Nanobody mutations against a peptidyl-prolyl isomerase

The target is a peptidyl-prolyl cis-trans isomerase from Chloroflexota.

Target sequence: MHACLSQLKTTPTPTAGSANPPALTGTPVNLSGGLQYYDVRVGCGPAAQSGSNVSLEYTSWLKRRGKKFDSSYDRQGQPLTFQLGQGKVIPGFDQGLDGMKQGGERIIIIPPALGYGAQANGPIPANSVLIFDVVMGSIS

Starting nanobody, numbered sequentially along the chain: QVQLVESGGGLVQAGGSLRLSCAASGFTIRGALVYWYRQAPGKEREWVAAIIQLPTDPEYADSVKGRFTISRDNAKNTVYLQMNSLKPEDTAVYYCYVRDEDDYWGQGTQVTVSA

All structures and binding outcomes here are computed predictions, and none has been checked by experiment.

1. Binder Thr56, in CDR2, makes a backbone-to-backbone hydrogen bond with target Lys88. What happens to binding with valine in place of Thr56? It is predicted to improve, and this variant becomes the working design. Valine keeps the bond and packs against Lys88, while target Tyr116 gains contacts with binder Gln53 and the Leu54 backbone. The loop as a whole may sit more snugly.

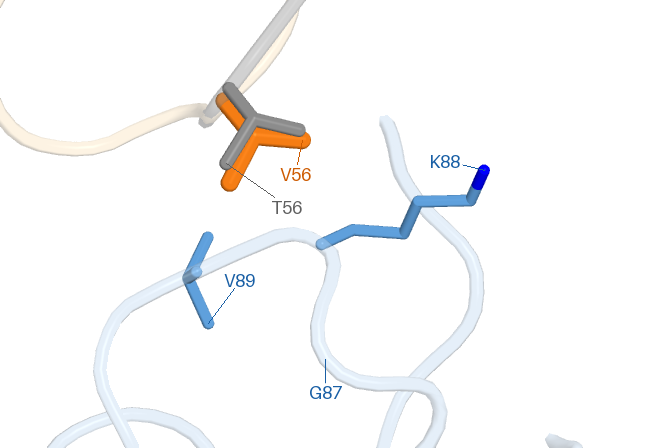
Valine (orange) in place of Thr56 (gray), with target Gly87, Lys88 and Val89 in blue. These views use one predicted model apiece and draw its polar contacts as dashes; a bond that most other predictions lack is treated as absent in the text.

2. Binder Ala50, in CDR2, only grazes target Arg75. If we put leucine in place of Ala50, do we lose affinity? Yes, predicted affinity falls sharply, so alanine stays. No reliable bound arrangement emerges, perhaps because there is too little room for leucine.

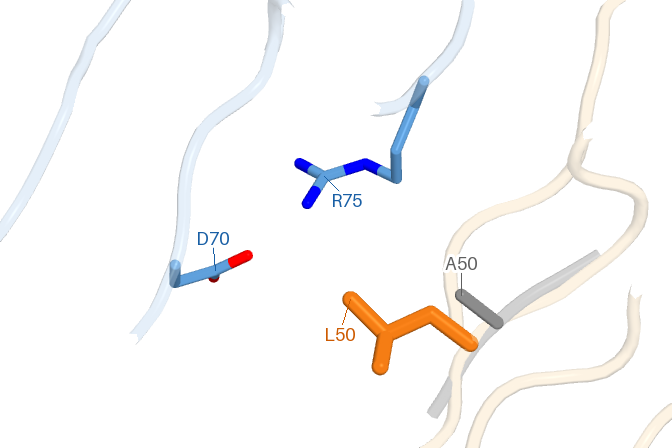
Leucine in place of Ala50, with target Asp70 and Arg75.

3. Binder Asp57, in CDR2, lightly touches target Lys88. Does asparagine in place of Asp57 leave binding unchanged? Yes, the prediction is about the same, and the working design keeps aspartate. Asparagine finds no lasting contact, suggesting that the negative charge here contributes little.

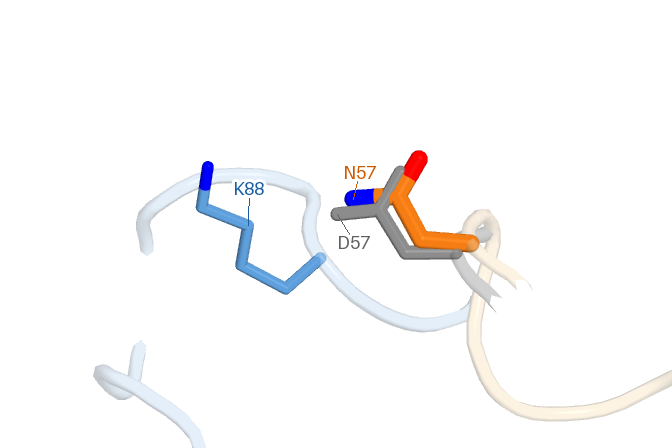
Asparagine in place of Asp57, with target Lys88.

4. Binder Arg99, in CDR3, rests against target Phe69. What does histidine in place of Arg99 do to affinity? It greatly reduces predicted affinity, so arginine stays. The variant cannot be placed on the target with confidence. Histidine is shorter and mostly uncharged, so reach or charge may be what is missing.

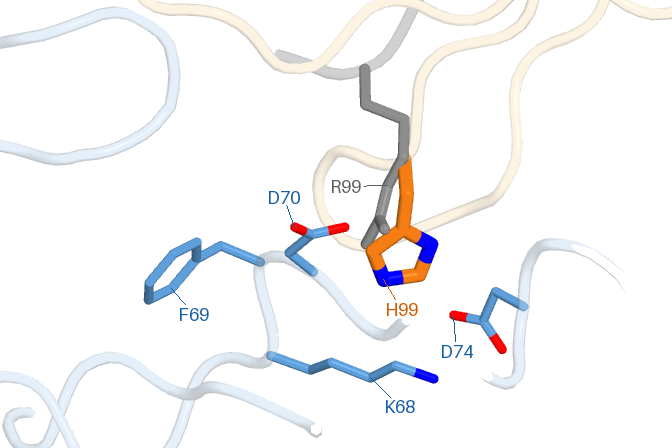
Histidine in place of Arg99, with target Lys68, Phe69, Asp70 and Asp74.

5. Binder Leu54, in CDR2, sits in a hydrophobic pocket of target Tyr58, Leu80, Val89, Ile90, Phe93 and Phe132, with its backbone bonded to target Tyr116. What happens with phenylalanine in place of Leu54? Modelled binding gets much weaker, and leucine is retained. The ring touches the same pocket, but binder positions 53 and 54 lose their backbone hydrogen bonds to Tyr116, and binder Asp62 loses a bond to target Gln78. The extra bulk probably disturbs how the loop is seated.

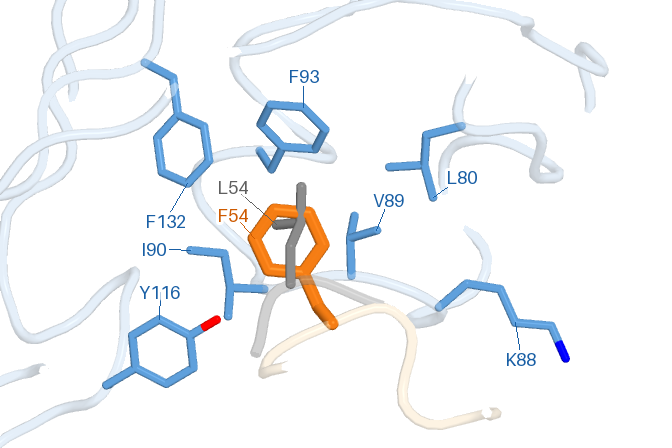
Phenylalanine in place of Leu54, with target Leu80, Val89, Ile90, Phe93, Tyr116 and Phe132.

6. Binder Glu59 lies against target Leu80, while in CDR3 Asp100 brushes target Gly122 and Pro123 and the Glu101 backbone bonds to target Lys67. With glutamine in place of Glu59, glutamate in place of Asp100 and arginine in place of Glu101, do we lose affinity? No, predicted affinity holds about level, and the working design is unchanged. Positions 100 and 101 keep their contacts, Gln59 only skims target Arg75 and Leu80, and binder Val56 stops packing against target Lys88. The charge reversal at 101 may be tolerated because its bond uses the backbone.

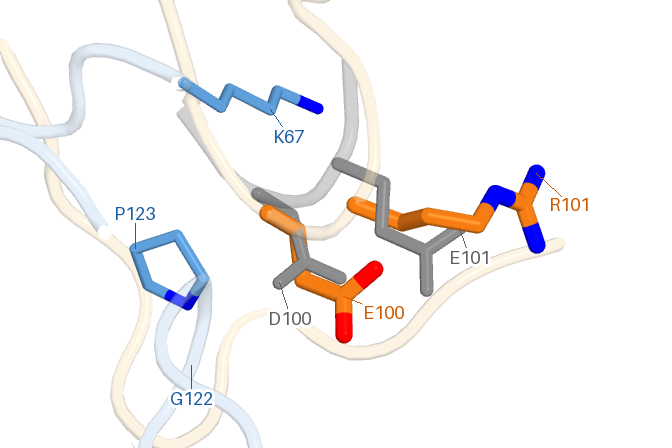
Arginine in place of Glu101 and glutamate in place of Asp100, with target Lys67, Gly122 and Pro123.

7. Binder Tyr35, in CDR1, makes slight contact with target Asp70. Does aspartate in place of Tyr35 leave binding unchanged? No, predicted binding drops steeply, so tyrosine stays. Aspartate just reaches target Arg75, and binder Ile52 now packs there. Binder Arg99 gains a salt bridge with Asp70 but nears the like-charged Arg75, while binder Tyr60 and Asp62 lose their hydrogen bonds to target Gln78. Trading a large ring for a short acid near Asp70 seems to shift the wider interface.

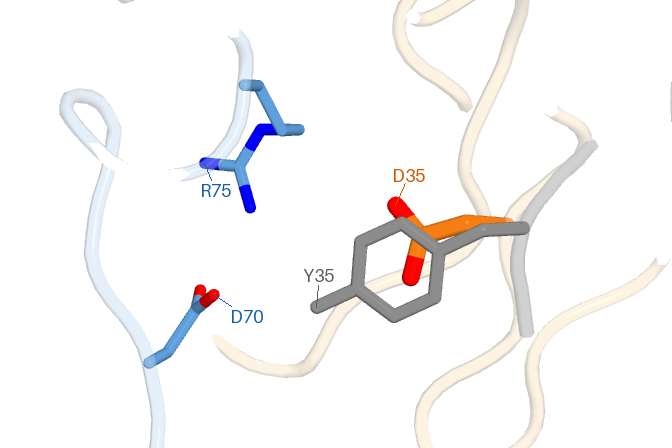
Aspartate in place of Tyr35, with target Asp70 and Arg75.

8. Binder Pro55, in CDR2, leans on target Leu80. What does valine in place of Pro55 do to affinity? It raises predicted affinity, and the mutation joins the working design. Valine contacts target Val89 as well as Leu80, and binder Leu54 gains a backbone-to-backbone hydrogen bond with target Ile90. The branched side chain probably suits this nonpolar patch, and removing proline's ring may let the backbones align.

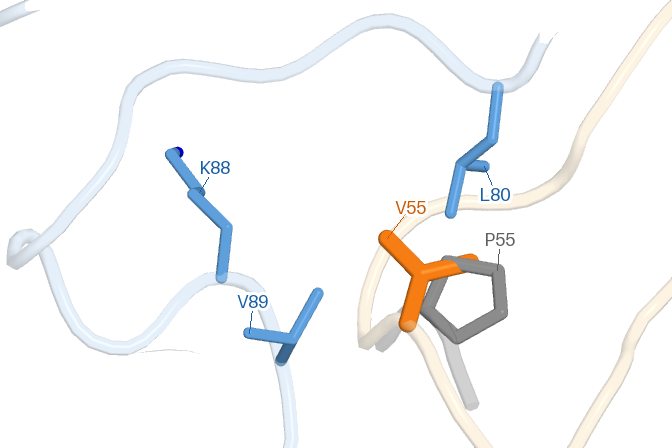
Valine in place of Pro55, with target Leu80, Lys88 and Val89.

9. Binder Gly31, in CDR1, skims the target loop of Asn121, Gly122 and Pro123. What happens with asparagine in place of Gly31? Very little changes in predicted binding, and glycine stays. Asparagine packs against Asn121, but binder Arg99 loses its hydrogen bond to the backbone of target Phe69. The gain and loss may cancel.

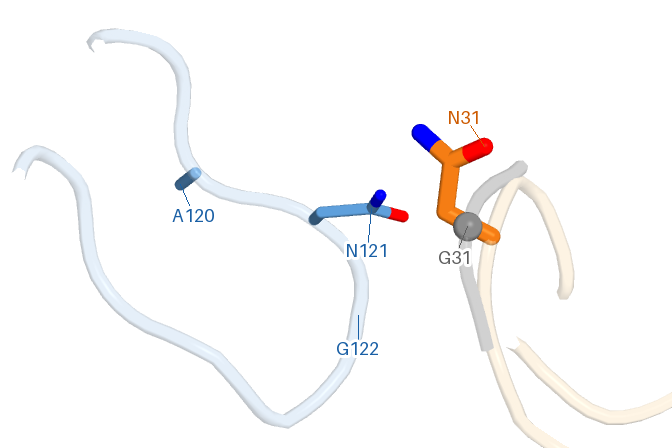
Asparagine in place of Gly31, with target Ala120, Asn121 and Gly122.

10. Binder Leu33 contacts target Asp70 and Pro123, binder Val56 holds target Lys88, and binder Asp100 meets target Gly122. With asparagine in place of Leu33, arginine in place of Val56 and glycine in place of Asp100, do we lose affinity? No, we are predicted to gain it, and all three enter the working design. Asn33 grazes target Phe69, Tyr116 and Ile124, Arg56 keeps the Lys88 contacts despite their like charges, and the Gly100 backbone bonds to target Lys67. Binder Phe27 now packs against Gly122 and Pro123, and binder Tyr35 bonds to Asp70. These gains appear to outweigh the lost backbone bond from binder Gln53 to Tyr116 and the lost packing of binder Leu54 with target Leu80 and Val89. No single mutation can take the credit.

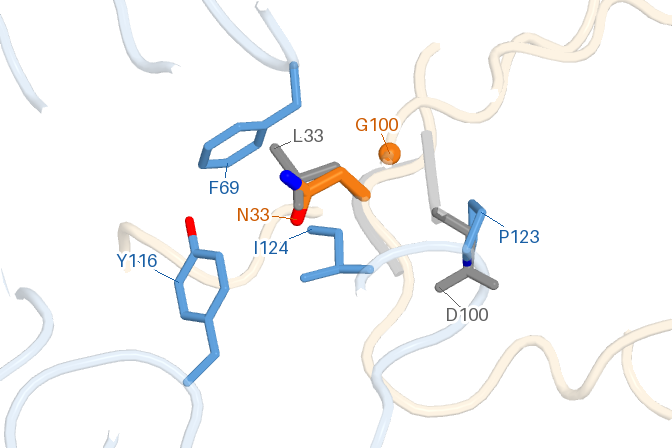
Glycine in place of Asp100 and asparagine in place of Leu33, with the old binder laid onto the new pose beside target Phe69, Tyr116, Pro123 and Ile124.

11. Binder Ala32 brushes the target's Gly122 loop, binder Tyr35 engages target Phe69, Asp70 and Arg75, and binder Glu59 touches target Leu80. Do threonine in place of Ala32 and leucines in place of Tyr35 and Glu59 leave binding unchanged? No, computed binding goes down, and none is kept. Thr32 remains peripheral and the leucines preserve the packing at their positions, but tyrosine's hydrogen bonds disappear. Binder Phe27 and Val55 also lose packing, although binder Leu54 and Glu101 gain backbone bonds. The missing tyrosine hydroxyl is a plausible cause, but this variant does not isolate it.

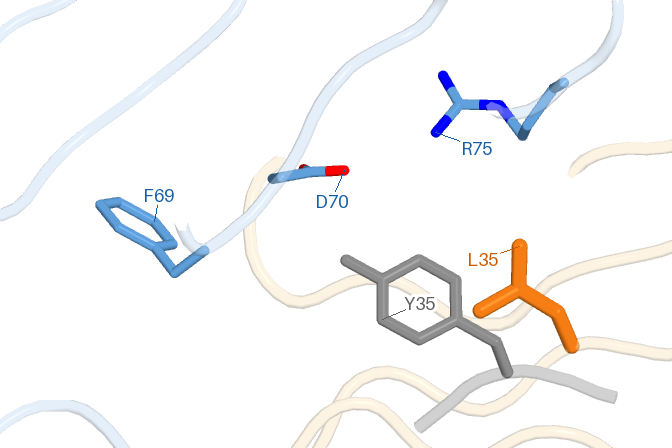
Leucine in place of Tyr35, with target Phe69, Asp70 and Arg75.

12. Binder Gln53 contacts target Tyr116 and Asn121, binder Val55 covers target Leu80 and Val89, and binder Glu59 also meets Leu80. What do histidine in place of Gln53, proline in place of Val55 and aspartate in place of Glu59 do to affinity? They reduce predicted affinity severely and are dropped. Histidine keeps glutamine's partners, proline loses Val89, and aspartate trades Leu80 for a salt bridge with target Arg75. Binder Tyr35, Tyr37 and Trp47 lose contacts along target Asp74 to Gln76. Proline undoes an earlier gain and likely contributes, though the others may too.

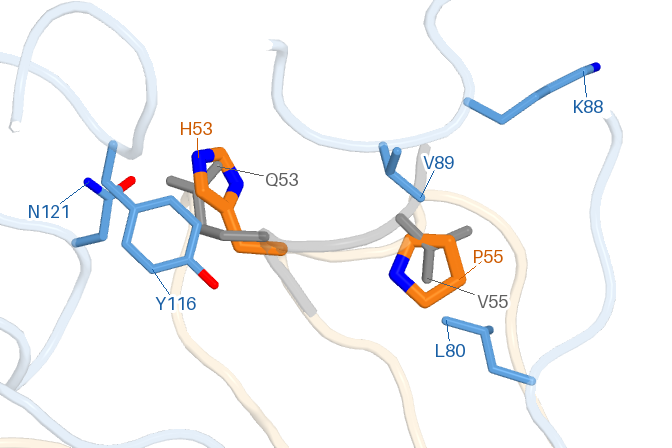
Histidine in place of Gln53 and proline in place of Val55, with target Leu80, Val89, Tyr116 and Asn121.

13. Binder Thr28, in CDR1, scarcely reaches target Gly122. What happens with isoleucine in place of Thr28? Expected binding is roughly unchanged, and threonine stays. Binder Arg56 gains a hydrogen bond to the backbone of target Gly87, but isoleucine itself hardly meets the target, so this position is probably too peripheral to matter much.

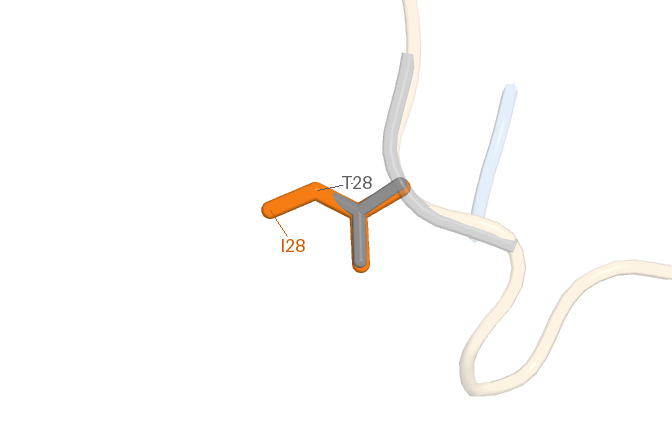
Isoleucine in place of Thr28, with no target residue close enough to be drawn.

14. Binder Arg56 packs against target Lys88, and their backbones are hydrogen bonded. If we put serine in place of Arg56, do we lose affinity? No, predicted affinity is about the same, and the working design retains arginine. Serine keeps the backbone bond and adds its own to the Lys88 backbone. That bond and the removal of a like charge may offset the lost packing.

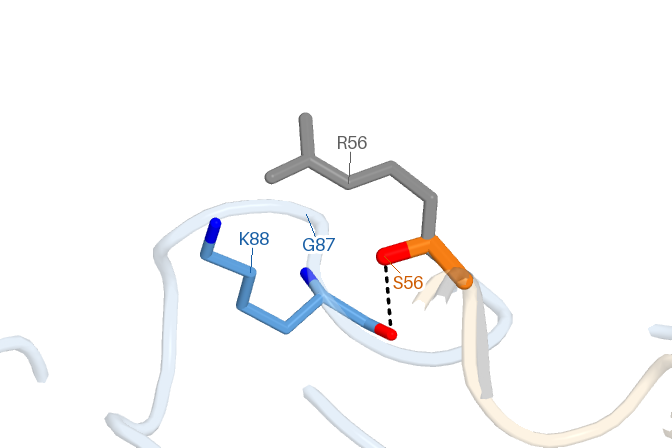
Serine in place of Arg56, with target Gly87 and Lys88.

15. Binder Arg30 grazes target Asn121 and Gly122, binder Leu54 occupies the hydrophobic pocket, and binder Gly100 bonds to target Lys67. Do valines in place of Arg30 and Leu54, with arginine in place of Gly100, leave binding unchanged? No, modelled binding is far weaker, and the variant is set aside. Val30 makes only faint contact, while Val54 keeps the pocket contacts and adds a backbone bond to target Tyr116. The Lys67 bond passes from position 100 to binder Glu101, and binder Phe27 and Tyr35 lose packing. The trouble seems to lie outside the pocket, possibly in a bulky positive side chain near Lys67.

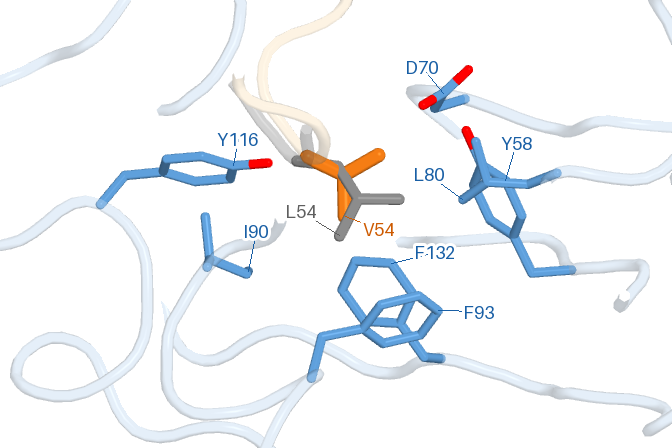
Valine in place of Leu54, with target Tyr58, Ile90, Phe93, Tyr116 and Phe132.

16. Binder Leu54 nestles among target Tyr58, Ile90, Phe93 and Phe132. What does valine in place of Leu54 do to affinity on its own? It leaves predicted affinity about where it is, and leucine stays. Valine preserves that packing and the backbone bond with Ile90, though binder Asp62 loses a hydrogen bond to target Gln78. The pocket apparently accepts a smaller aliphatic group, which points to position 30, position 100 or the combination as the cause of the previous variant's decline.

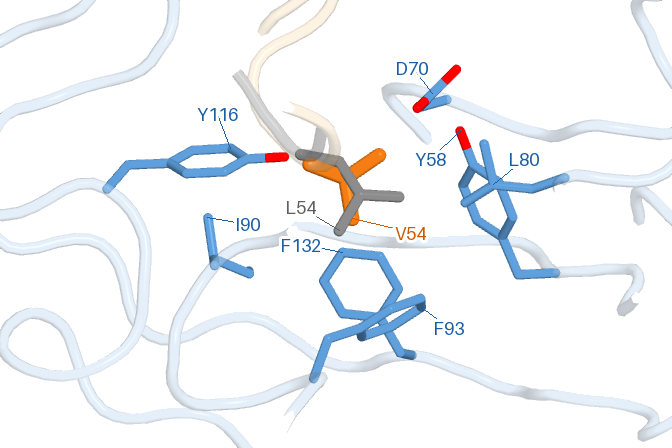
Valine in place of Leu54, among target Tyr58, Leu80, Ile90, Phe93 and Phe132.

The best design overall is variant 10, which differs from the start by Asn33, Val55, Arg56 and Gly100. It is predicted to bind far better than the starting nanobody, with a confidently modelled interface.

Final sequence: QVQLVESGGGLVQAGGSLRLSCAASGFTIRGANVYWYRQAPGKEREWVAAIIQLVRDPEYADSVKGRFTISRDNAKNTVYLQMNSLKPEDTAVYYCYVRGEDDYWGQGTQVTVSA

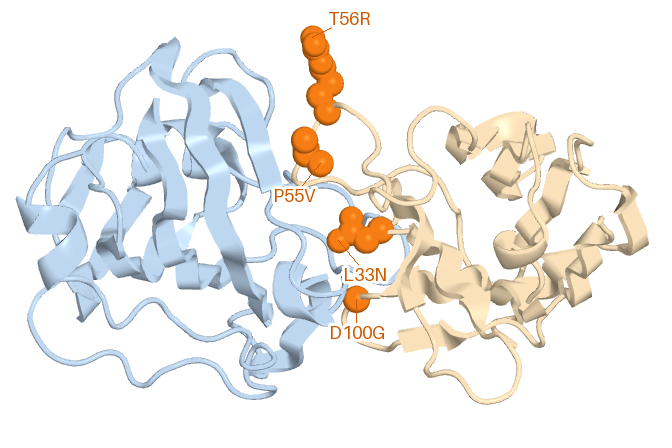
The final complex, with the target pale blue, the binder pale orange and the side chains that differ from the start as orange spheres.

The predictions favor a binder whose CDR2 puts an aliphatic side chain, leucine or valine, into the target's hydrophobic pocket from position 54. Valine does better than proline at 55, beside target Leu80 and Val89. Position 56 is more permissive, and every residue tried there keeps the backbone bond to target Lys88.

Around that core, they favor a small alanine at binder position 50, tyrosine at 35 for hydrogen bonds to target Phe69 and Asp70, and arginine at 99, which in the final model lies against Phe69 and pairs with target Asp74. Binder Asn33 and Gly100 are supported only as part of a combination. The final model also has binder Tyr37, Trp47, Tyr60 and Asp62 holding the target stretch from Asp74 to Gln78, and binder Glu101 and Asp103 forming salt bridges to the target's basic Arg64, Arg65 and Lys67.

The mutations to avoid, on these predictions, are phenylalanine at 54, leucine at 50, aspartate at 35 and histidine at 99. Light contact does not make a position safe to change: binder positions 28, 31 and 57 tolerate the mutations tried, whereas 35 and 50 look just as loosely engaged at first and do not.